Design review: a minibinder against the Erwinia pyrifoliae tail fiber assembly protein

Target sequence: MKKYGIFKNYIPTPGTHAGALAAQFSAQFICDAQGNDWYELQHSFSDDTIKIVYDSAGVIQCASTDASTLWPSDACIAEINKNQLPKDFELPINTDGWQFDGKKIVPRAYTQEELQEKAGLIKENLLQLASDKIAPLRDAQELDIATDNEINELKLWMTYRVQINRIDITNAPNIKWPGMPDVSRR

Starting binder sequence: SEMSLMDLIKKLGELNKDENADIKEKLKVAKEILSQVKDYDEEAKKRLKELEKIDEKTLKKKKKIKVKQIIKSIFNYFISKEFKSNFFFFLLN

Here is the predicted structure of the unmutated complex.
């Protein structure tokens, strides 16, 4: 298994090909701990493998079959055979839920603090969504032009927002999120 | 006036170093680079199609980080080609 890193910025020697590119295009250069340049190293991989970029905690940041699409700054890279991928692993990565244990790709083990942070972001997003739904409905009610359907919808969204606001994120990941109001009706 | 391909790549490199650079400007420069080389490079053609799917709605959402990564990968792809094979020298001559 090919593994490299951690990659850090370096300034190529003036007068070399790398130095000329840095000057000509404002290109940045990174190398691994042994001084292997990333632009050179990326061509050593097989086209048929998955290259994963992971941080010092093992969290996978990005992955591709094409190493030239990756930039492992302050990170490590590993080459993984396609037959060793977890069943649910998909490219491109749409989640932060994967980690590399030094041998294989595994589901990420979140800390309690990370779980609470994720729950807090969900809560914040749901509160904003509810507020956006409530504002025009409340305006219609205040102007005394709300339809019966709008008055009922306003009550449902206000109830939902109260329920979301009362969620205690310290219980993450064991949070039962209230169901969103069903507004697809006519 | 239109910029040369070499000038555009240098400009994108400078924009990529500037953490405060306007994402819309980075996107515009990246598209122009890809447009100038799409007839000579199939990967550039694919990446141009991907960038053309990015609209104002995508840029307003919390997807700016992904767009920045896509644009940076395009730049690094062309630097990698030039590093390995002097790609732009052969394309321009």
């Amino acid at each position: 298994m090919k593994k490299y890193g951690i990659f850090k910025n370096y300034i190529p020697t003036p007068g070399t090909h790398a130095g000329a590119l840095a000057a000509q295009f404002s290109a940045q250069f990174i190398c691994d701990a042994q001084g292997n340049d990333w632009y050179e190293l990326q061509h050593s991989f097989s086209d048929d493998t998955i290259k994963i970029v992971y941080d010092s905690a093992g969290v996978i940041q990005c992955a591709s079959t094409d190493a030239s699409t990756l930039w492992p700054s302050d990170a490590c890279i590993a080459e993984i055979n396609k037959n060793q991928l977890p069943k649910d692993f998909e490219l491109p990565i749409n989640t932060d839920g994967w980690q590399f244990d030094g041998k294989k790709i595994v589901p990420r083990a979140y800390t309690q603090e990370e779980l609470q942070e994720k729950a807090g972001l969900i809560k914040e997003n749901l509160l904003q969504l509810a507020s956006d739904k409530i504002a025009p409905l409340r305006d219609a009610q205040e102007l005394d032009i709300a339809t019966d359907n709008e008055i009922n919808e306003l009550k449902l969204w206000m109830t939902y927002r109260v329920q979301i606001n009362r969620i205690d994120i310290t219980n993450a990941p064991n949070i039962k999120w209230p169901g969103m109001p069903d507004v697809s009706r006519r | 006036s239109e910029m040369s391909l070499m000038d555009l790549i240098k400009k994108l490199g400078e924009l990529n170093k500037d953490e405060n650079a306007d994402i819309k400007e980075k996107l515009k420069v990246a598209k122009e680079i890809l447009s100038q080389v799409k007839d000579y490079d199939e990967e550039a053609k694919k990446r141009l199609k991907e960038l053309e799917k990015i609209d104002e709605k995508t840029l307003k959402k919390k997807k700016k980080i992904k767009v920045k990564q896509i644009i940076k990968s395009i730049f690094n792809y062309f630097i990698s080609k030039e590093f390995k094979s002097n790609f732009f020298f052969f394309l321009l001559n």

The site on this tail fiber assembly protein mixes nonpolar and polar surfaces. The first helix of the 93-residue binder lays Met6, Ile9 and Lys10 against target Phe25. Its fifth helix supplies most of the other contacts, through Phe75, Asn76, Ile79, Ser80, Phe83 and Lys84, which meet target residues including Leu21, Ala27, Tyr39, Gln42, His43 and Trp71. Every structure and outcome here is computed, and none has been tested at the bench. Each round mutates the current lead, meaning the best binder so far.

Round 1. With Phe75Leu + Ser80Thr + Glu82Met, engagement with the target likely fades. The new Met82 settles against target Leu21 and Phe25, but Leu75 no longer holds target Ala27, and Thr80 gives up serine's hydrogen bond to target Gln42 and only grazes target Tyr39. The losses appear to outweigh the added nonpolar contact, and the starting design remains the lead.

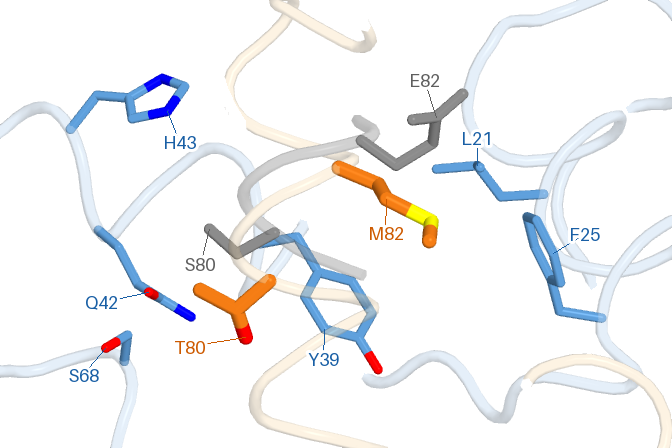
Ser80Thr + Glu82Met, with old side chains in gray, new ones in orange and target residues, including Leu21, Phe25, Tyr39 and Gln42, in blue. Here and below, any dashes link polar atoms that lie close in one sampled model; only those that persist from model to model count as bonds in the text.

Round 2. Phe75His + Ser80Pro + Phe83Tyr is likely detrimental to binding relative to the current lead. Binder His75 still meets target Ala27, and Tyr83 adds a backbone hydrogen bond with target His17 while losing target Tyr39. Pro80 cannot make the bond to target Gln42, and binder Lys84 leaves target His43. Proline lacks the backbone amide hydrogen a helix relies on, so distortion is a plausible cause, though it is not tested alone.

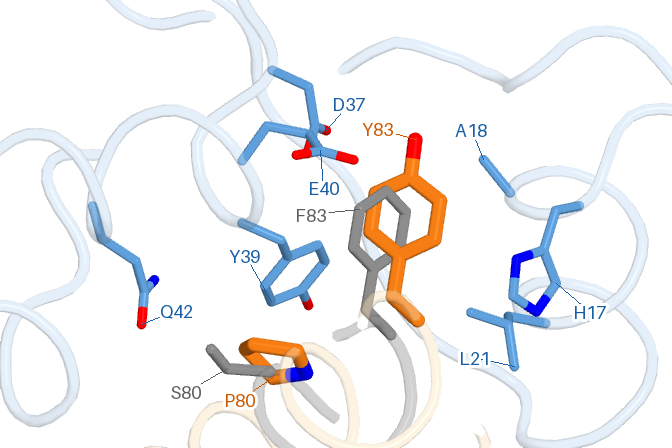
Phe83Tyr + Ser80Pro, shown with target His17, Leu21, Tyr39 and Gln42.

Round 3. Consider Phe88Ile: predicted affinity stays about level with the current lead, and the mutation is not kept. Either side chain at this loop position rests on target Phe25, and binder Met6 picks up target Gln24. An aromatic ring seems unnecessary here.

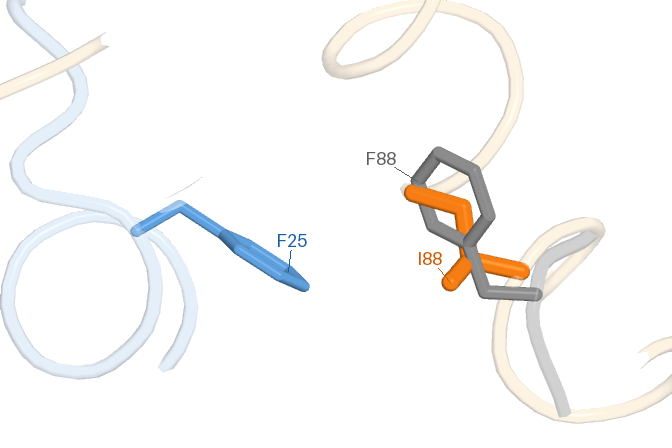
Phe88Ile beside target Phe25.

Round 4. Introducing Glu14Ala + Phe75Ile + Lys84Leu is predicted to impair binding severely. In the lead, these positions respectively brush target Ser26, cover target Ala27 and lean on target His43. The variant cannot be placed reliably on the target, so there are no new contacts to show which mutation is responsible.

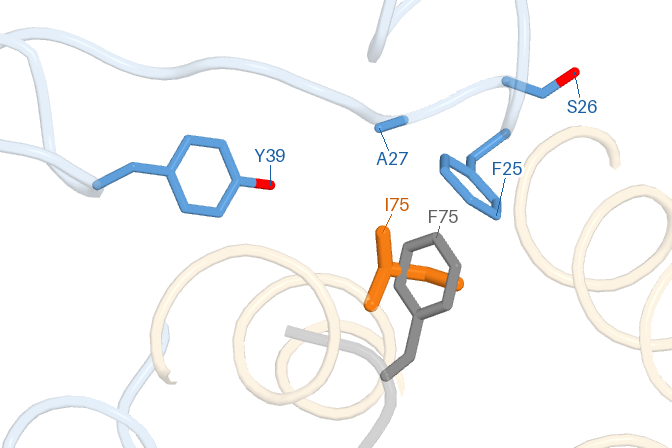
Phe75Ile with target Phe25, Ser26, Ala27 and Tyr39.

Round 5. The Phe75Arg variant's engagement with the target likely falls sharply. Phenylalanine had covered the methyl group of target Ala27, and with arginine no dependable binding arrangement emerges. This single mutation isolates position 75, and suggests that a flexible, charged side chain is a poor substitute for a nonpolar ring on this patch.

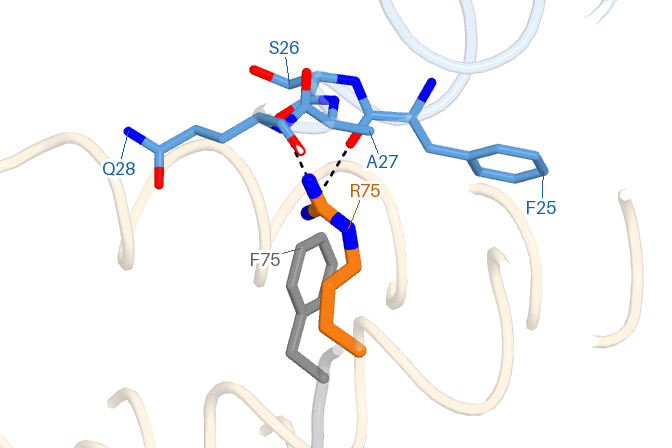
Phe75Arg with target Phe25, Ser26, Ala27 and Gln28.

Round 6. Lys10Leu + Glu43Asp + Phe83Ile is likely harmful to binding. Binder Leu10 keeps the contact with target Phe25, and Asp43 no longer sits close to the like charge of target Asp66. Ile83 retains target Leu21 and Tyr39 and gains target Phe29, but loses target Ala18 and Glu40. The smaller side chain may fill this pocket less well, outweighing any relief from repulsion.

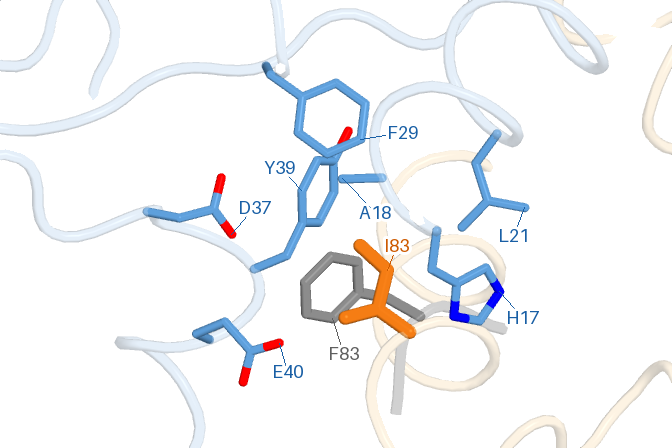
Phe83Ile among target Ala18, Leu21, Phe29, Tyr39 and Glu40.

Round 7. Consider Lys62Tyr + Phe75Asp + Phe83Tyr: predicted affinity is lowered. Binder position 62 has no lasting target contact either way. Tyr83 keeps the old pocket contacts, adding target Phe29 and a backbone hydrogen bond with target His17, while Asp75 loses target Ala27. Binder Asn76 also shifts its hydrogen bonding from target Tyr39 to target Gln42 and Ser68. Given round 5, the loss of Phe75 is the natural suspect.

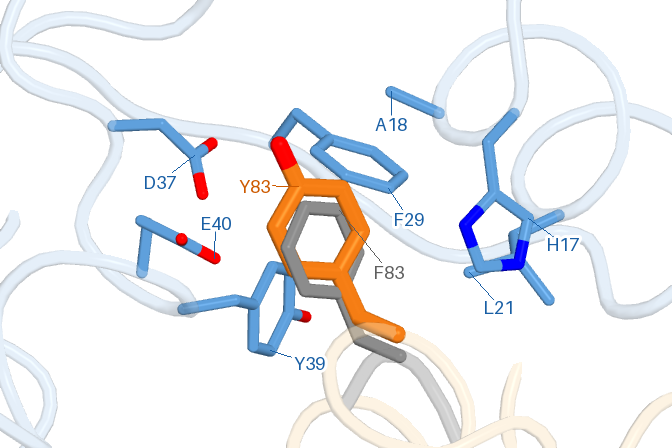
Phe83Tyr among target His17, Ala18, Leu21, Phe29 and Tyr39.

Round 8. When introduced into this binder, Gly13Trp is expected to weaken binding greatly. The glycine, in the first helix, lies just within reach of target Phe25 and Ser26, and the variant yields no trustworthy complex. There is probably too little room for an indole ring where the chains approach so closely.

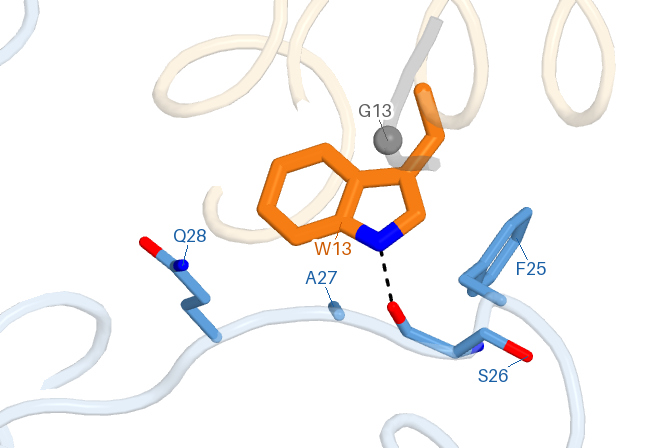
Gly13Trp with target Phe25, Ser26, Ala27 and Gln28.

Round 9. With Lys10Asp + Phe75Met + Asn76Leu, engagement likely drops steeply. In the lead, Lys10 lies on target Phe25, Phe75 covers target Ala27, and Asn76 hydrogen bonds to target Tyr39 while touching target Trp71. The variant's placement is too uncertain to interpret, so the damage cannot be assigned to any one change.

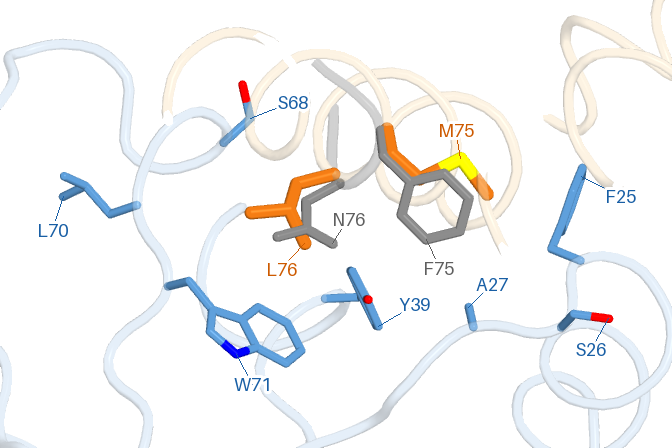
Asn76Leu + Phe75Met with target Phe25, Ala27, Tyr39 and Trp71.

Round 10. Arg47Leu is likely neutral for binding. The arginine, in the third helix, only skims target Thr69, and leucine makes no persistent contact, so little seems to be at stake. The starting design is still the current lead.

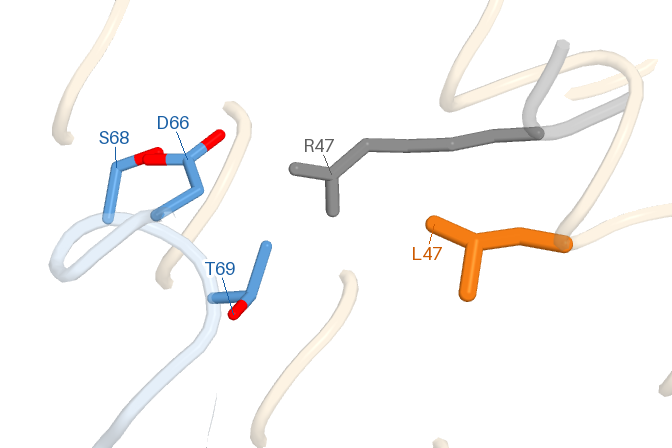
Arg47Leu with target Asp66, Ser68 and Thr69.

Round 11. Consider Lys72Glu + Lys84His + Phe88Met: predicted affinity is raised, and all three mutations pass into the new lead. Binder His84 stays against target His43 and adds a hydrogen bond to the backbone of target Tyr39. Glu72 drops lysine's faint contacts with target Gln28 and Trp71, while Met88 remains on target Phe25. Elsewhere, binder Ser73 bonds to the backbone of target Thr69, and binder Lys17 leaves target Gln28. Histidine's ability to both pack and hydrogen bond could explain the gain, but its share is not isolated.

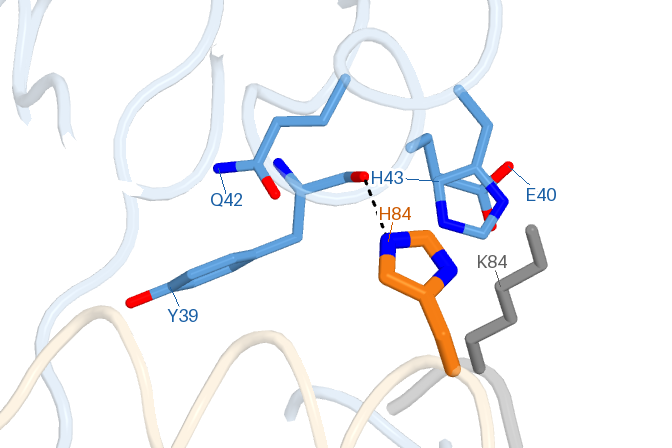
Lys84His with target Tyr39, Glu40, Gln42 and His43.

Round 12. Introducing Ile9Val has essentially no predicted effect on binding, and the lead keeps isoleucine. Valine is a carbon smaller but still reaches target Phe25, which apparently suffices.

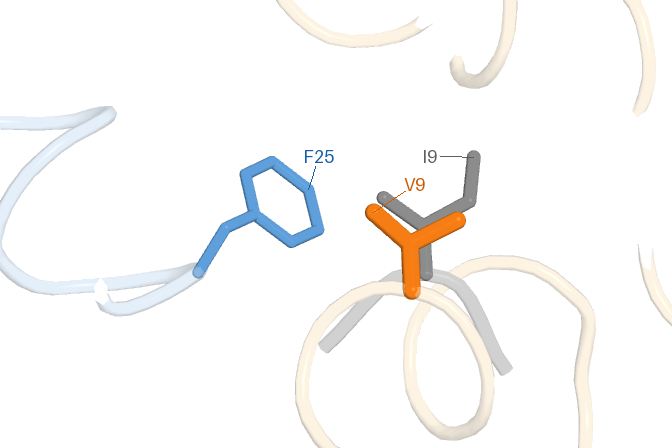
Ile9Val beside target Phe25.

Round 13. The Met6Glu variant's engagement likely remains steady, and it is not carried forward. Glutamate preserves the contact with target Phe25 and adds a hydrogen bond to target Gln24. That bond may merely repay the cost of drawing a charged group away from water.

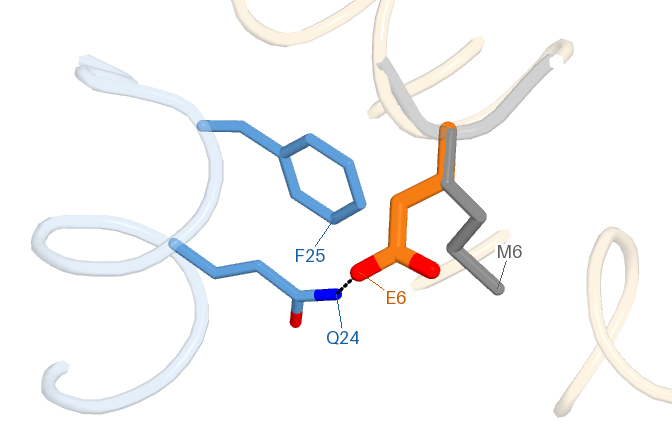
Met6Glu beside target Gln24 and Phe25.

Round 14. Asn76Ser is likely beneficial for binding, and the variant becomes the current lead. In the preceding lead, Asn76 rests on target Trp71 without its original hydrogen bond to target Tyr39. Serine packs against both rings. Binder Lys17 regains target Gln28, while binder Ser73 loses its bond to target Thr69. The gain belongs to this single mutation, perhaps because a smaller side chain lets the fifth helix seat more snugly.

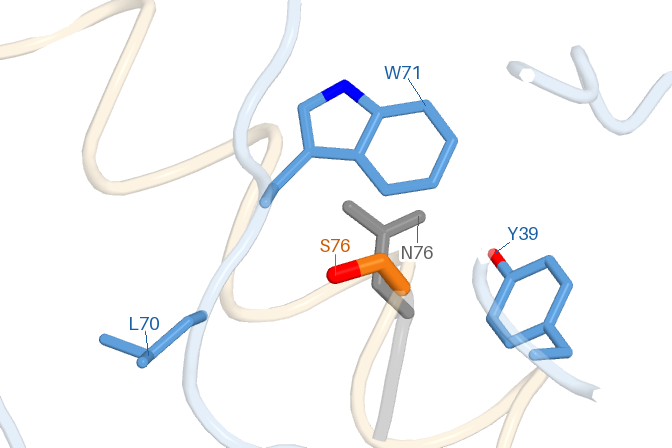
Asn76Ser with target Tyr39, Leu70 and Trp71.

Round 15. Consider Lys10Val + Tyr77His + His84Asn: modelled affinity is lowered, and the lead stands. Binder Val10 still touches target Phe25. His77 trades tyrosine's packing against target Ser68 and Thr69 for hydrogen bonds to that serine. Asn84 holds on to target His43 but loses histidine's bonds to target Gln42 and the backbone of target Tyr39. Either the lost packing or the thinner polar network could account for the decline.

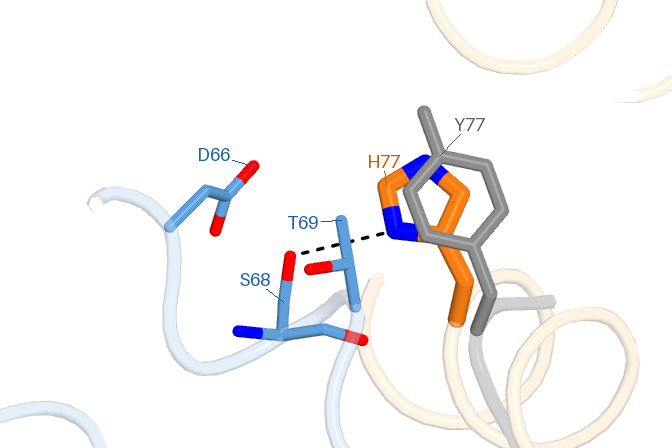
Tyr77His with target Asp66, Ser68 and Thr69.

Round 16. When introduced into the current lead, Gly13Ser is predicted to impair binding severely, and it is not kept. Where glycine only brushed target Phe25 and Ser26, serine presses against the latter and hydrogen bonds to its backbone. Binder Lys17 bonds to that backbone too, but binder Lys10 comes off target Phe25. Together with round 8, this suggests that even a small side chain here displaces the first helix, at a cost that new hydrogen bonds do not cover.

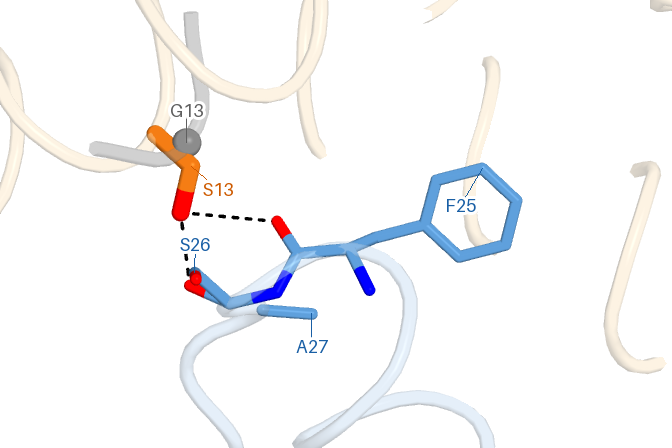
Gly13Ser with target Phe25, Ser26 and Ala27.

The best design overall comes from round 14 and carries Lys72Glu + Asn76Ser + Lys84His + Phe88Met. It is predicted to bind far better than the starting design, with a confidently modelled interface. In that complex, binder Lys61 also forms a salt bridge with target Glu124, while Met88 is no longer among the binder's steady contacts.

Final binder sequence: SEMSLMDLIKKLGELNKDENADIKEKLKVAKEILSQVKDYDEEAKKRLKELEKIDEKTLKKKKKIKVKQIIESIFSYFISKEFHSNFMFFLLN

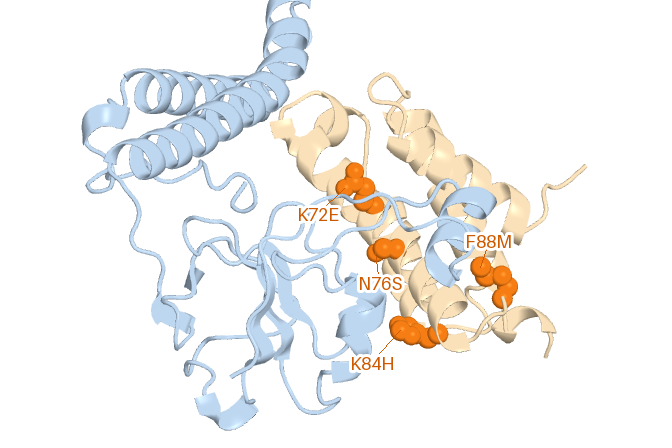
The whole final complex, with the target in pale blue, the binder in pale orange and side chains that differ from the start as orange spheres.

The predictions favor a binder whose fifth helix covers the target's nonpolar surface: Phe75 on target Ala27, Ile79 across target Phe25, Ala27 and Tyr39, and Phe83 in the pocket around target Ala18, Leu21 and Tyr39. Alongside these, they favor a small serine at binder position 76, Tyr77 against target Ser68 and Thr69, and hydrogen bonding from Ser80 and His84 to the polar patch around target Gln42. Single mutations support the choices at 75 and 76. Evidence at 77, 80, 83 and 84 comes only from combinations, and Ile79 is never varied.

In the first helix, the predictions favor glycine at 13, with side chains at 6, 9 and 10 that can lie against target Phe25. Binder positions 6, 9, 47 and 88 tolerate the single substitutions tried. Avoid adding a side chain at 13 or replacing Phe75, treat proline in the fifth helix with caution, and do not count on an extra hydrogen bond to raise predicted affinity when it costs existing packing.